Designing an antibody Fv against the HTH CENPB-type domain of TIGD7

This site posed a problem of mixed chemistry: acidic side chains lay beside methionine and aromatic rings on a helical surface, with a basic loop nearby. A binder had to cover nonpolar surface while paying for any water it stripped from the charges. The target was the HTH CENPB-type domain of human Tigger transposable element-derived protein 7. All structures and binding outcomes described here came from computation, not from measurement.

Target sequence: KRKRTTGAKYGDVDDAVYMWYQQKRSAGVPVRGVELQAAAERFARCFGRTDFKASTGWLFRFRNRHAIGNRK

Starting Fv: VH: EVQLVQSGAEVKKPGASVKVSCKASGYSITRGIMHWVRQAPGQGLEWIGGIVPLTGTAIYRRKFQGRVTMTADTSTSTVYMELSSLRSEDTAVYYCARLYGYSLDYWGQGTLVTVSS VL: DVQVTQSPSSLSASVGDRVTITCRSSQSASYYDDVDLLSWYLHKPGKAPQLLIYEADNRASGVPDRFSGSGSGTDFTLTISSLQPEDFATYYCMQHDTAKTTFGQGTKVEIK

Predicted starting complex, target first:
């Protein structure tokens, strides 16, 4: 088994972004990729995860993990 | 040291509501997510939902959707879970637990809620 | 909806025995093939649950080395290499998926 090499250790940030996204979507508010990245950076800062970066790679993995399509 | 201290036991009648509190110390609740888990007599652990205290955003297990509300008061470092329209099968010990990474590393002592006629 | 099943539901064992408990999920617990988001907990009556193993095979702080976890994907195992008197408890696996968590039904380990 490989050692963790991605952002899995930031599970609280990942979950918080997903929950925020779901709230927006249930209210009918579309959410773009850059808005997901901005939310992740804000949660990371507030959660004290100062070494977290919401890269385009992170966004790709986030969408795949949560089965989020790039619509709207 | 992280500690989660929950409110005391409650006895309720069917149809009533209960609100359980979970006060955190040793860390700021704005720095994470708090989950609620219950265990009915003779049953296993059952996840209820989770809340991001910083934003008030919550996610609930589908079977509780519509009956559960989770809130947080960051000024008192306290998270709440309110369960309404209580039934006898809601009799259980209710736990708050902190999410760290993707697992629940600190747990409250539990709050027994008894629903009886 | 993720379904998580433990086996056995209960077992009887003696101090010193090797105990294995399995956890099987209807959905892979893998995070991009790096780690598995599966954890194990110990629960005794009247006490709060205690985290034993996180990410399938990492012991939590303070957990004795007789506890080990293994497995990947959908199949996981908790092993207690030499059962001690304090290990008689109910054990749960938990899978994390998409901000939600799902517990197995539990495995009660009783003294023979």
């Amino acid at each position: 088994k490989r050692k963790r090499t991605t952002g899995a250790k930031y599970g609280d940030v990942d979950d918080a972004v997903y929950m925020w996204y779901q709230q927006k979507r249930s209210a009918g508010v579309p959410v773009r990729g850059v808005e997901l990245q901005a939310a992740a950076e804000r949660f990371a800062r507030c959660f004290g995860r100062t070494d977290f970066k919401a890269s385009t790679g992170w966004l790709f993995r986030f969408r795949n993990r949560h089965a989020i399509g790039n619509r709207k | 040291e992280v500690q989660l201290v929950q409110s005391g036991a409650e006895v309720k009648k069917p149809g009533a509501s209960v609100k359980v509190s979970c006060k955190a110390s040793g860390y700021s609740i704005t720095r994470g997510i708090m989950h609620w888990v219950r265990q009915a007599p003779g049953q296993g652990l059952e996840w209820i939902g989770g809340i991001v205290p910083l934003t008030g955003t919550a996610i609930y297990r589908r079977k509780f959707q519509g009956r559960v509300t989770m809130t947080a008061d960051t000024s008192t470092s306290t998270v709440y879970m309110e369960l309404s329209s209580l039934r006898s099968e809601d009799t259980a010990v209710y736990y708050c637990a902190r999410l760290y990474g993707y697992s629940l590393d600190y747990w409250g002592q539990g709050t027994l809620v008894t629903v009886s006629s | 909806d993720v379904q998580v099943t433990q086996s056995p539901s209960s077992l009887s064992a003696s101090v010193g025995d090797r105990v294995t408990i399995t956890c099987r999920s209807s959905q892979s617990a893998s995070y991009y093939d790096d780690v598995d988001l599966l954890s194990w907990y110990l629960h005794k009556p009247g006490k709060a649950p205690q985290l034993l193993i996180y990410e399938a095979d990492n012991r939590a702080s303070g957990v004795p080395d007789r506890f080990s976890g293994s497995g990947s994907g959908t199949d996981f195992t908790l092993t207690i290499s030499s059962l001690q008197p304090e290990d008689f408890a109910t054990y749960y696996c938990m899978q994390h998926d998409t901000a939600k968590t799902t517990f197995g039904q539990g495995t009660k380990v009783e003294i023979k």

Numbering is sequential along each chain and follows no antibody scheme. Binder residues are marked heavy or light, and unmarked residues belong to the target. In the starting model, CDR-H2 covered A16, M19, F43 and C46, CDR-L3 met D15, Y18 and H66, and light E55 formed a salt bridge with R4. Each candidate was made from, and compared with, the best design so far, called the baseline.

1. Heavy L99->S, heavy Y102->F and light D97->A were together predicted to be neutral. In CDR-H3, heavy L99 had only grazed D12 and D15, and the serine grazed D12 alone. Without its hydroxyl, the ring at heavy 102 stayed on A8 and G11 but exchanged R65 for D14 and D15. Light 97 had no lasting target contact in either form.

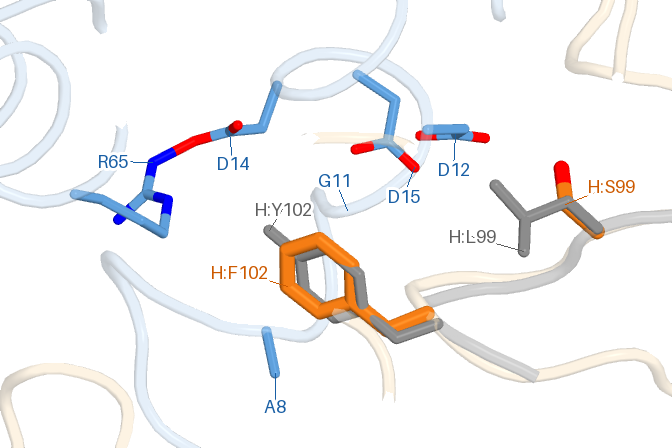
Heavy Y102->F and heavy L99->S are shown near A8, G11, D12, D14 and D15, with old side chains gray, new ones orange and target residues blue. Throughout, dashed lines are the polar contacts of just the one model drawn; only those that persist from model to model count as bonds in the text.

2. Light T98->N, in CDR-L3, left predicted binding about the same. Threonine had rested against Y18 and H66, whereas asparagine kept Y18 and hydrogen-bonded to H66. The backbone hydrogen bond from light A99 to D15 was lost, which may have offset the gain.

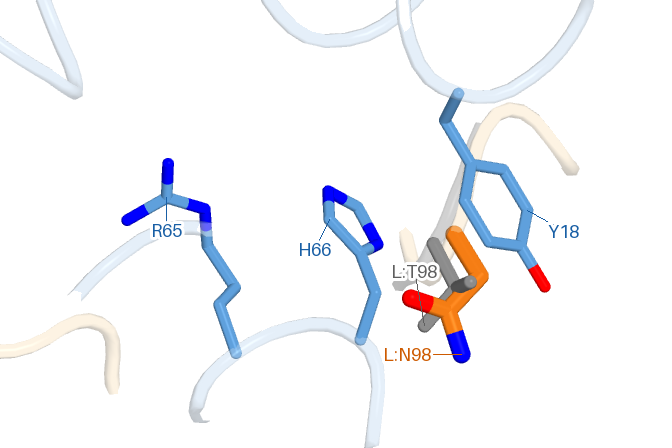
Light T98->N is shown with Y18, R65 and H66.

3. The calculation was indifferent to heavy T55->I with light Y32->S. The isoleucine in CDR-H2 kept F43 and added W20, a reasonable setting for a nonpolar side chain. In CDR-L1, the tyrosine's hydrogen bonds to the backbone of R61, F62 and R65 gave way to a glancing serine contact with T5. The starting design remained the baseline.

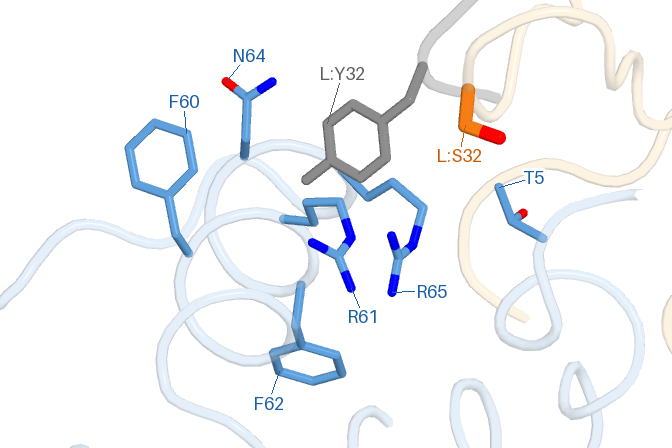
Light Y32->S is shown with T5, R61, F62 and R65.

4. Heavy G32->S with heavy L99->Q was favored by the calculation. Heavy 32, in CDR-H1, stayed peripheral, just brushing F47. Where leucine had hardly reached D12 and D15, glutamine hydrogen-bonded to D15. An uncharged amide donor suits a carboxylate and was the likelier source of the gain, although the swaps were not separated. Both entered the baseline.

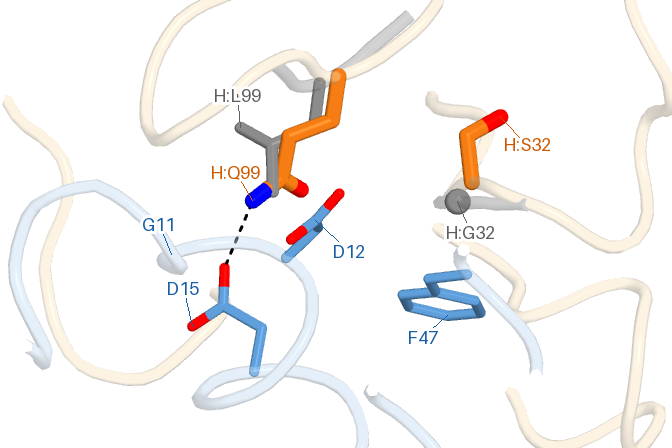
Heavy L99->Q and heavy G32->S are shown with G11, D12, D15 and F47.

5. With heavy V52->M and heavy Q99->K, predicted binding was weaker. Methionine kept the valine's contacts with A16 and M19 and added F43, while lysine replaced the hydrogen bond to D15 with a salt bridge. However, heavy I33 lost D12, light V35 lost A8 and light A99 lost M19. The longer side chains may have disturbed their neighbors, or burying lysine may have cost more than the ion pair returned.

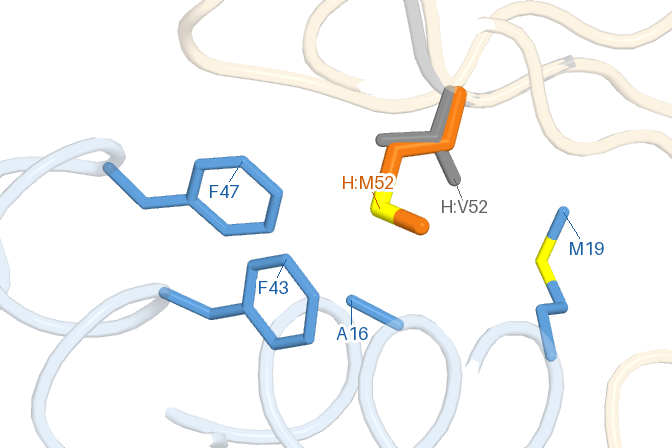
Heavy V52->M is shown with A16, M19, F43 and F47.

6. Heavy R31->H, light Y32->W and light V35->W were predicted to be neutral as a set. Histidine loosened the contact that arginine had made with F47, and light 32 shifted from T5, R61 and F62 to N64 and R65. Light W35 spread along K3 through T6 while keeping the valine's contact with A8. This wider coverage of the loop came with no net advantage, so the baseline stood.

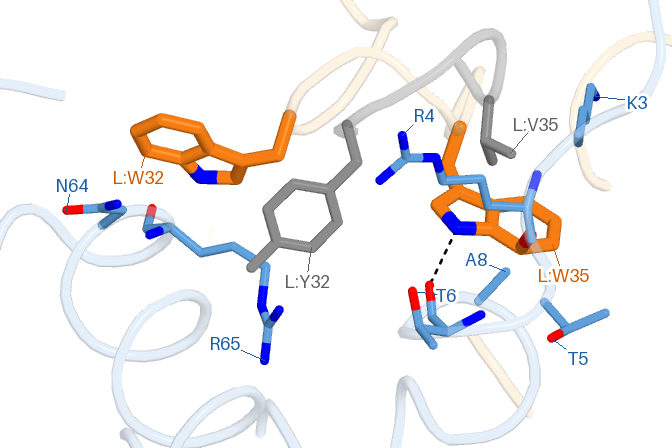
Light V35->W and light Y32->W are shown with K3 through T6, A8, N64 and R65.

7. Heavy Y102->F, light Y32->G and light T101->G were strongly disfavored by the calculation. In the baseline, heavy Y102 lay on A8 and G11, light Y32 met T5, R61 and F62, and light T101 had no stable target contact. The candidate could not be placed reliably on the target, so new contacts offered no explanation. The glycines may have made CDR-L1 and CDR-L3 too flexible.

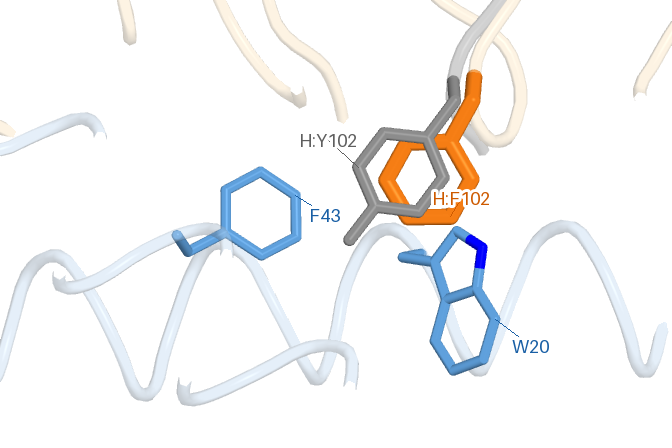
Heavy Y102->F is shown near W20 and F43, with the old binder superimposed on the new pose.

8. Predicted binding was essentially unchanged by heavy T30->W, heavy Y102->T and light A99->Y. Heavy 30 still only skimmed C46 and F47, and heavy T102 kept G11 but gave up A8. Light Y99 touched D15, Y18 and M19 as alanine had. It also preserved the hydrogen bond to D15, which came from the binder's backbone. None of these swaps was kept.

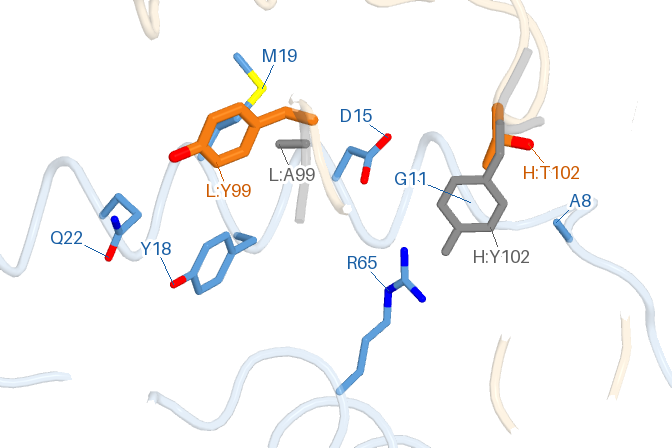
Light A99->Y and heavy Y102->T are shown with A8, G11, D15, Y18 and M19.

9. Light T98->N, now on the baseline carrying heavy S32 and heavy Q99, was predicted to be beneficial. As in candidate 2, the amide kept Y18 and turned packing against H66 into a hydrogen bond. This time light A99 did not lose its bond to D15, which may explain why the same swap fared differently. It was carried forward.

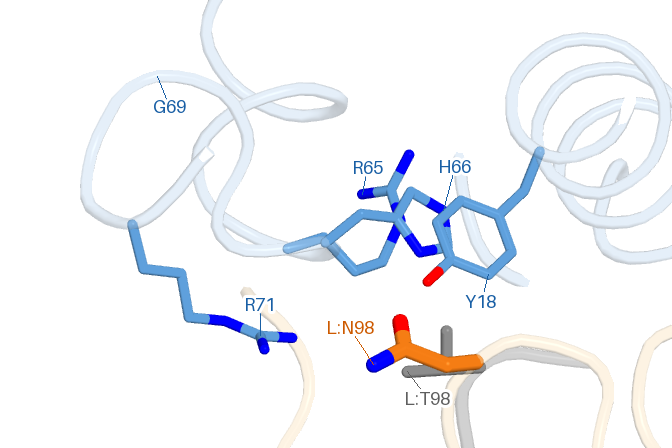
Light T98->N is shown with Y18, R65, H66, G69 and R71.

10. Heavy Y100->K, light Y32->S and light N58->I gave stronger predicted binding. Heavy 100 went from brushing R49 to having no persistent contact. Light 32 left R61 and N64 and hydrogen-bonded to T5. In CDR-L2, isoleucine lay against R4 where asparagine had lacked a regular partner, and light E55 and light D57 gained salt bridges to R4. Arginine offers both a hydrocarbon stem and a charged tip, so this arrangement plausibly helped, though no swap could be credited alone. All three joined the baseline.

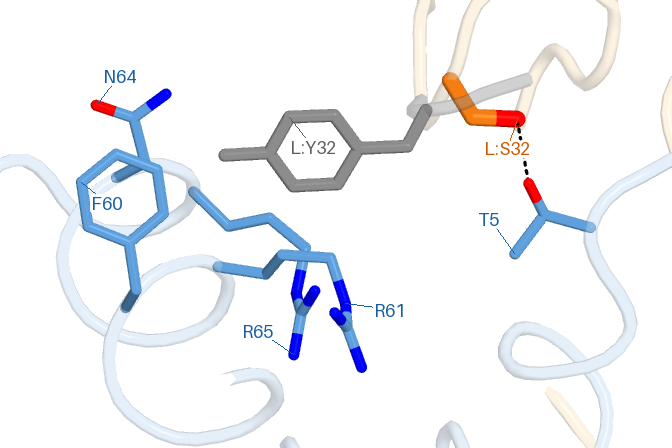
Light Y32->S is shown with T5, F60, R61, N64 and R65.

11. On its own, heavy Y102->F was predicted to be neutral. The ring kept A8 and G11 and added D14 and D15, carboxylates to which a phenyl group has little to offer. The hydroxyl appeared dispensable, but tyrosine stayed in the baseline.

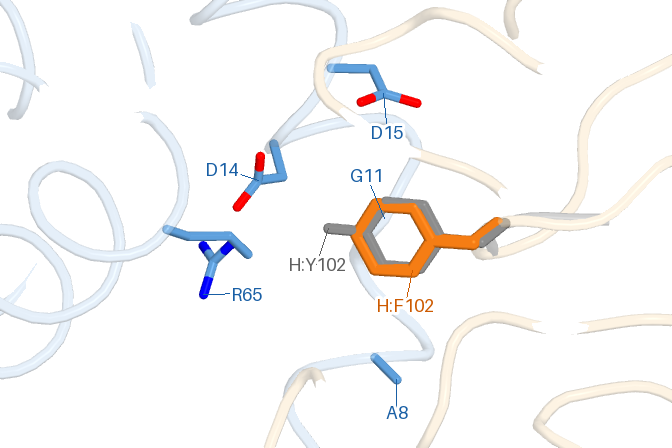
Heavy Y102->F is shown with A8, G11, D14, D15 and R65.

12. The calculation disfavored heavy R31->K, heavy I33->Y and light N98->S. Lysine kept the contact with F47, and serine kept Y18 and the hydrogen bond to H66, though not the packing against it. The clearest change was at heavy 33, where isoleucine had fitted against D12, D15 and A16 and tyrosine met D15 and M19. The ring may have been too large for that space, but it was not tested alone.

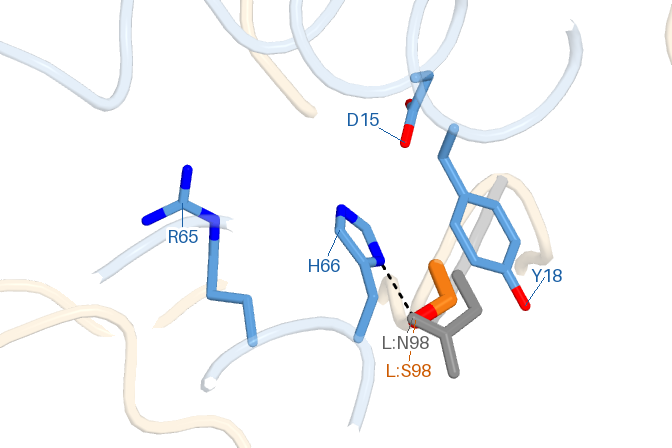
Light N98->S is shown with D15, Y18, R65 and H66.

13. Heavy Q99->S, heavy Y102->F and light N98->T were predicted to be deleterious. Serine fell short of D15, and threonine touched Y18 and H66 without the asparagine's hydrogen bond. Phenylalanine made the same contacts as in candidate 11, where it had been neutral, so the lost hydrogen bonds seemed the likelier cause. Light D57 also switched its salt bridge from R4 to R2.

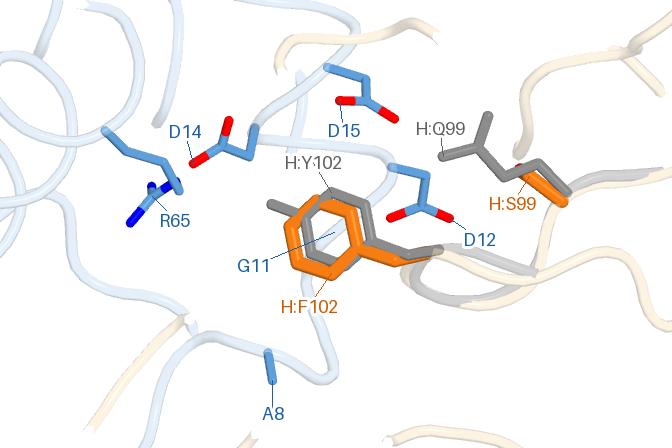
Heavy Y102->F and heavy Q99->S are shown with A8, G11, D12, D14 and D15.

14. Heavy T30->V with light I58->V was neither favored nor disfavored. Heavy 30 remained at the fringe of C46 and F47, and light V58 lay against R4 as isoleucine had. The smaller aliphatic side chain seemed sufficient there, and the baseline was unchanged.

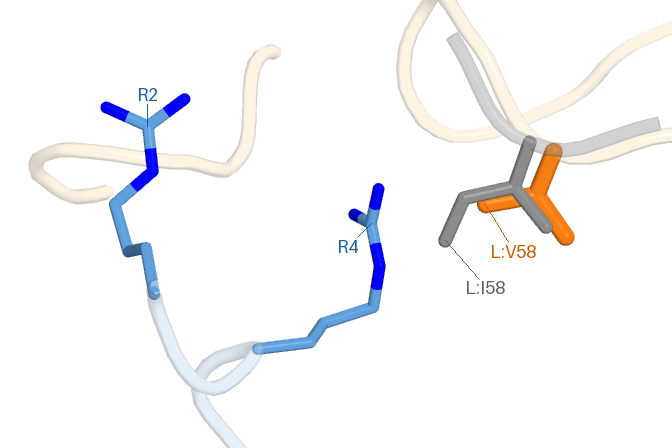
Light I58->V is shown with R2 and R4.

15. Heavy I59->W and light N98->M made no appreciable difference to predicted binding. Tryptophan took over the isoleucine's contact with M19, while heavy V52 lost its own. Methionine covered Y18 and H66 without a hydrogen bond, suggesting that packing or gains elsewhere could compensate for that bond. Neither swap was retained.

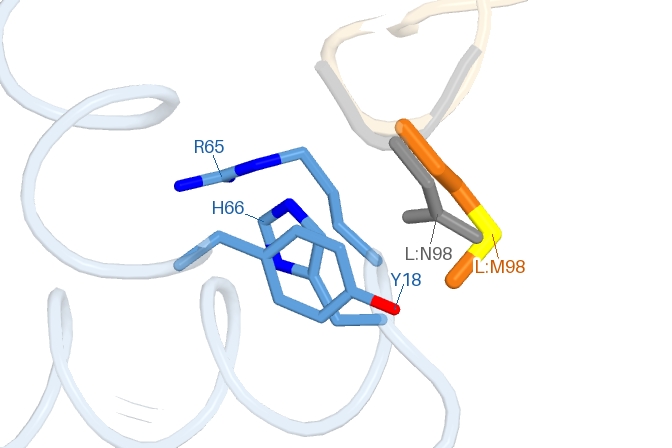
Light N98->M is shown with Y18, R65 and H66.

16. After heavy R31->W, heavy Q99->R and light A99->I, predicted binding was much weaker. Tryptophan only skimmed F47, and light I99 added Y18 but lost the backbone hydrogen bond to D15. Heavy R99 formed a salt bridge with D15, yet heavy I33 came away from D15 and A16, and heavy G101 lost its backbone bond to D12. As in candidate 5, a new ion pair coincided with losses around it, possibly through crowding.

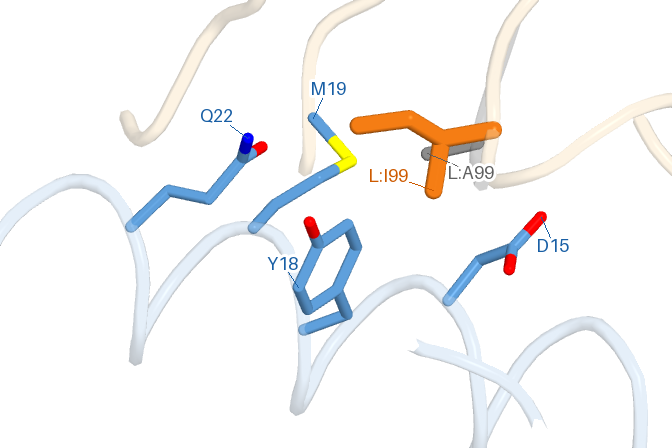
Light A99->I is shown with D15, Y18, M19 and Q22.

17. Heavy Q99->E, light Y31->F and light V35->W were predicted to be strongly deleterious. Glutamate put a negative charge beside D15 in place of a hydrogen bond. Light F31 lost the tyrosine's bond to the G7 backbone and moved from G7, A8 and R65 to A67. Light W35 kept R4 and reached G7 and R65, but the links from heavy G101 to D12, light S32 to T5 and light E55 to R4 disappeared. Charge repulsion and a rearranged CDR-L1 could both have contributed.

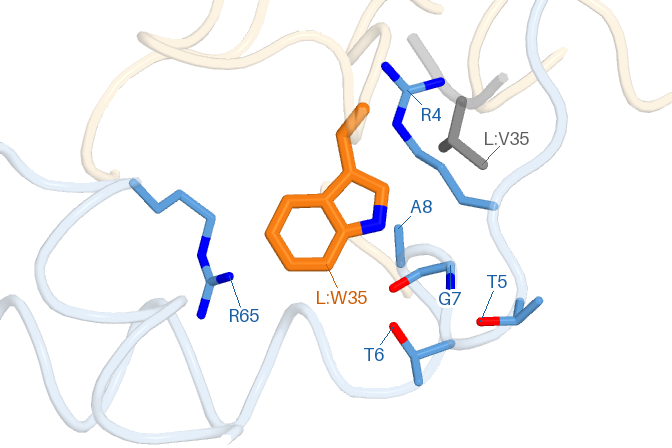
Light V35->W is shown with R4 through A8 and R65.

The best design overall was candidate 10, with much stronger predicted binding than the start and a confidently modelled interface. It carried heavy G32->S, heavy L99->Q, heavy Y100->K, light Y32->S, light N58->I and light T98->N.

Final Fv: VH: EVQLVQSGAEVKKPGASVKVSCKASGYSITRSIMHWVRQAPGQGLEWIGGIVPLTGTAIYRRKFQGRVTMTADTSTSTVYMELSSLRSEDTAVYYCARQKGYSLDYWGQGTLVTVSS VL: DVQVTQSPSSLSASVGDRVTITCRSSQSASYSDDVDLLSWYLHKPGKAPQLLIYEADIRASGVPDRFSGSGSGTDFTLTISSLQPEDFATYYCMQHDNAKTTFGQGTKVEIK

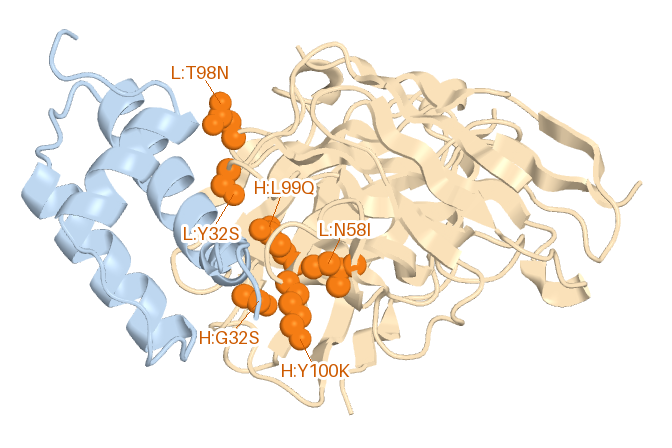
The whole final complex is shown with the target pale blue, the binder pale orange and the side chains that differ from the start as orange spheres.

The predictions favored hydrogen bonds around D15, supplied by an uncharged glutamine at heavy 99, by light H96 and by the backbone of light A99, with the heavy G101 backbone holding D12. Beside these, they favored keeping compact nonpolar side chains at heavy 33 and heavy 52 against A16, while heavy L54 and heavy T55 covered F43. At light 98, asparagine suited Y18 and H66 in the later background, although methionine was tolerated alongside another swap. The basic loop was best met by serine at light 32 near T5, and by acids at light 55 and light 57 with a branched aliphatic residue at light 58 around R4. Heavy 30 and heavy 102 appeared permissive.

The predictions argued against a charge of either sign at heavy 99, a large ring at heavy 33, loss of the light Y31 hydroxyl, and glycines introduced together into CDR-L1 and CDR-L3. Each of these warnings rested on candidates with several swaps. Overall, the calculation preferred side chains that fitted around D15 without displacing their neighbors, even over those that offered it a salt bridge.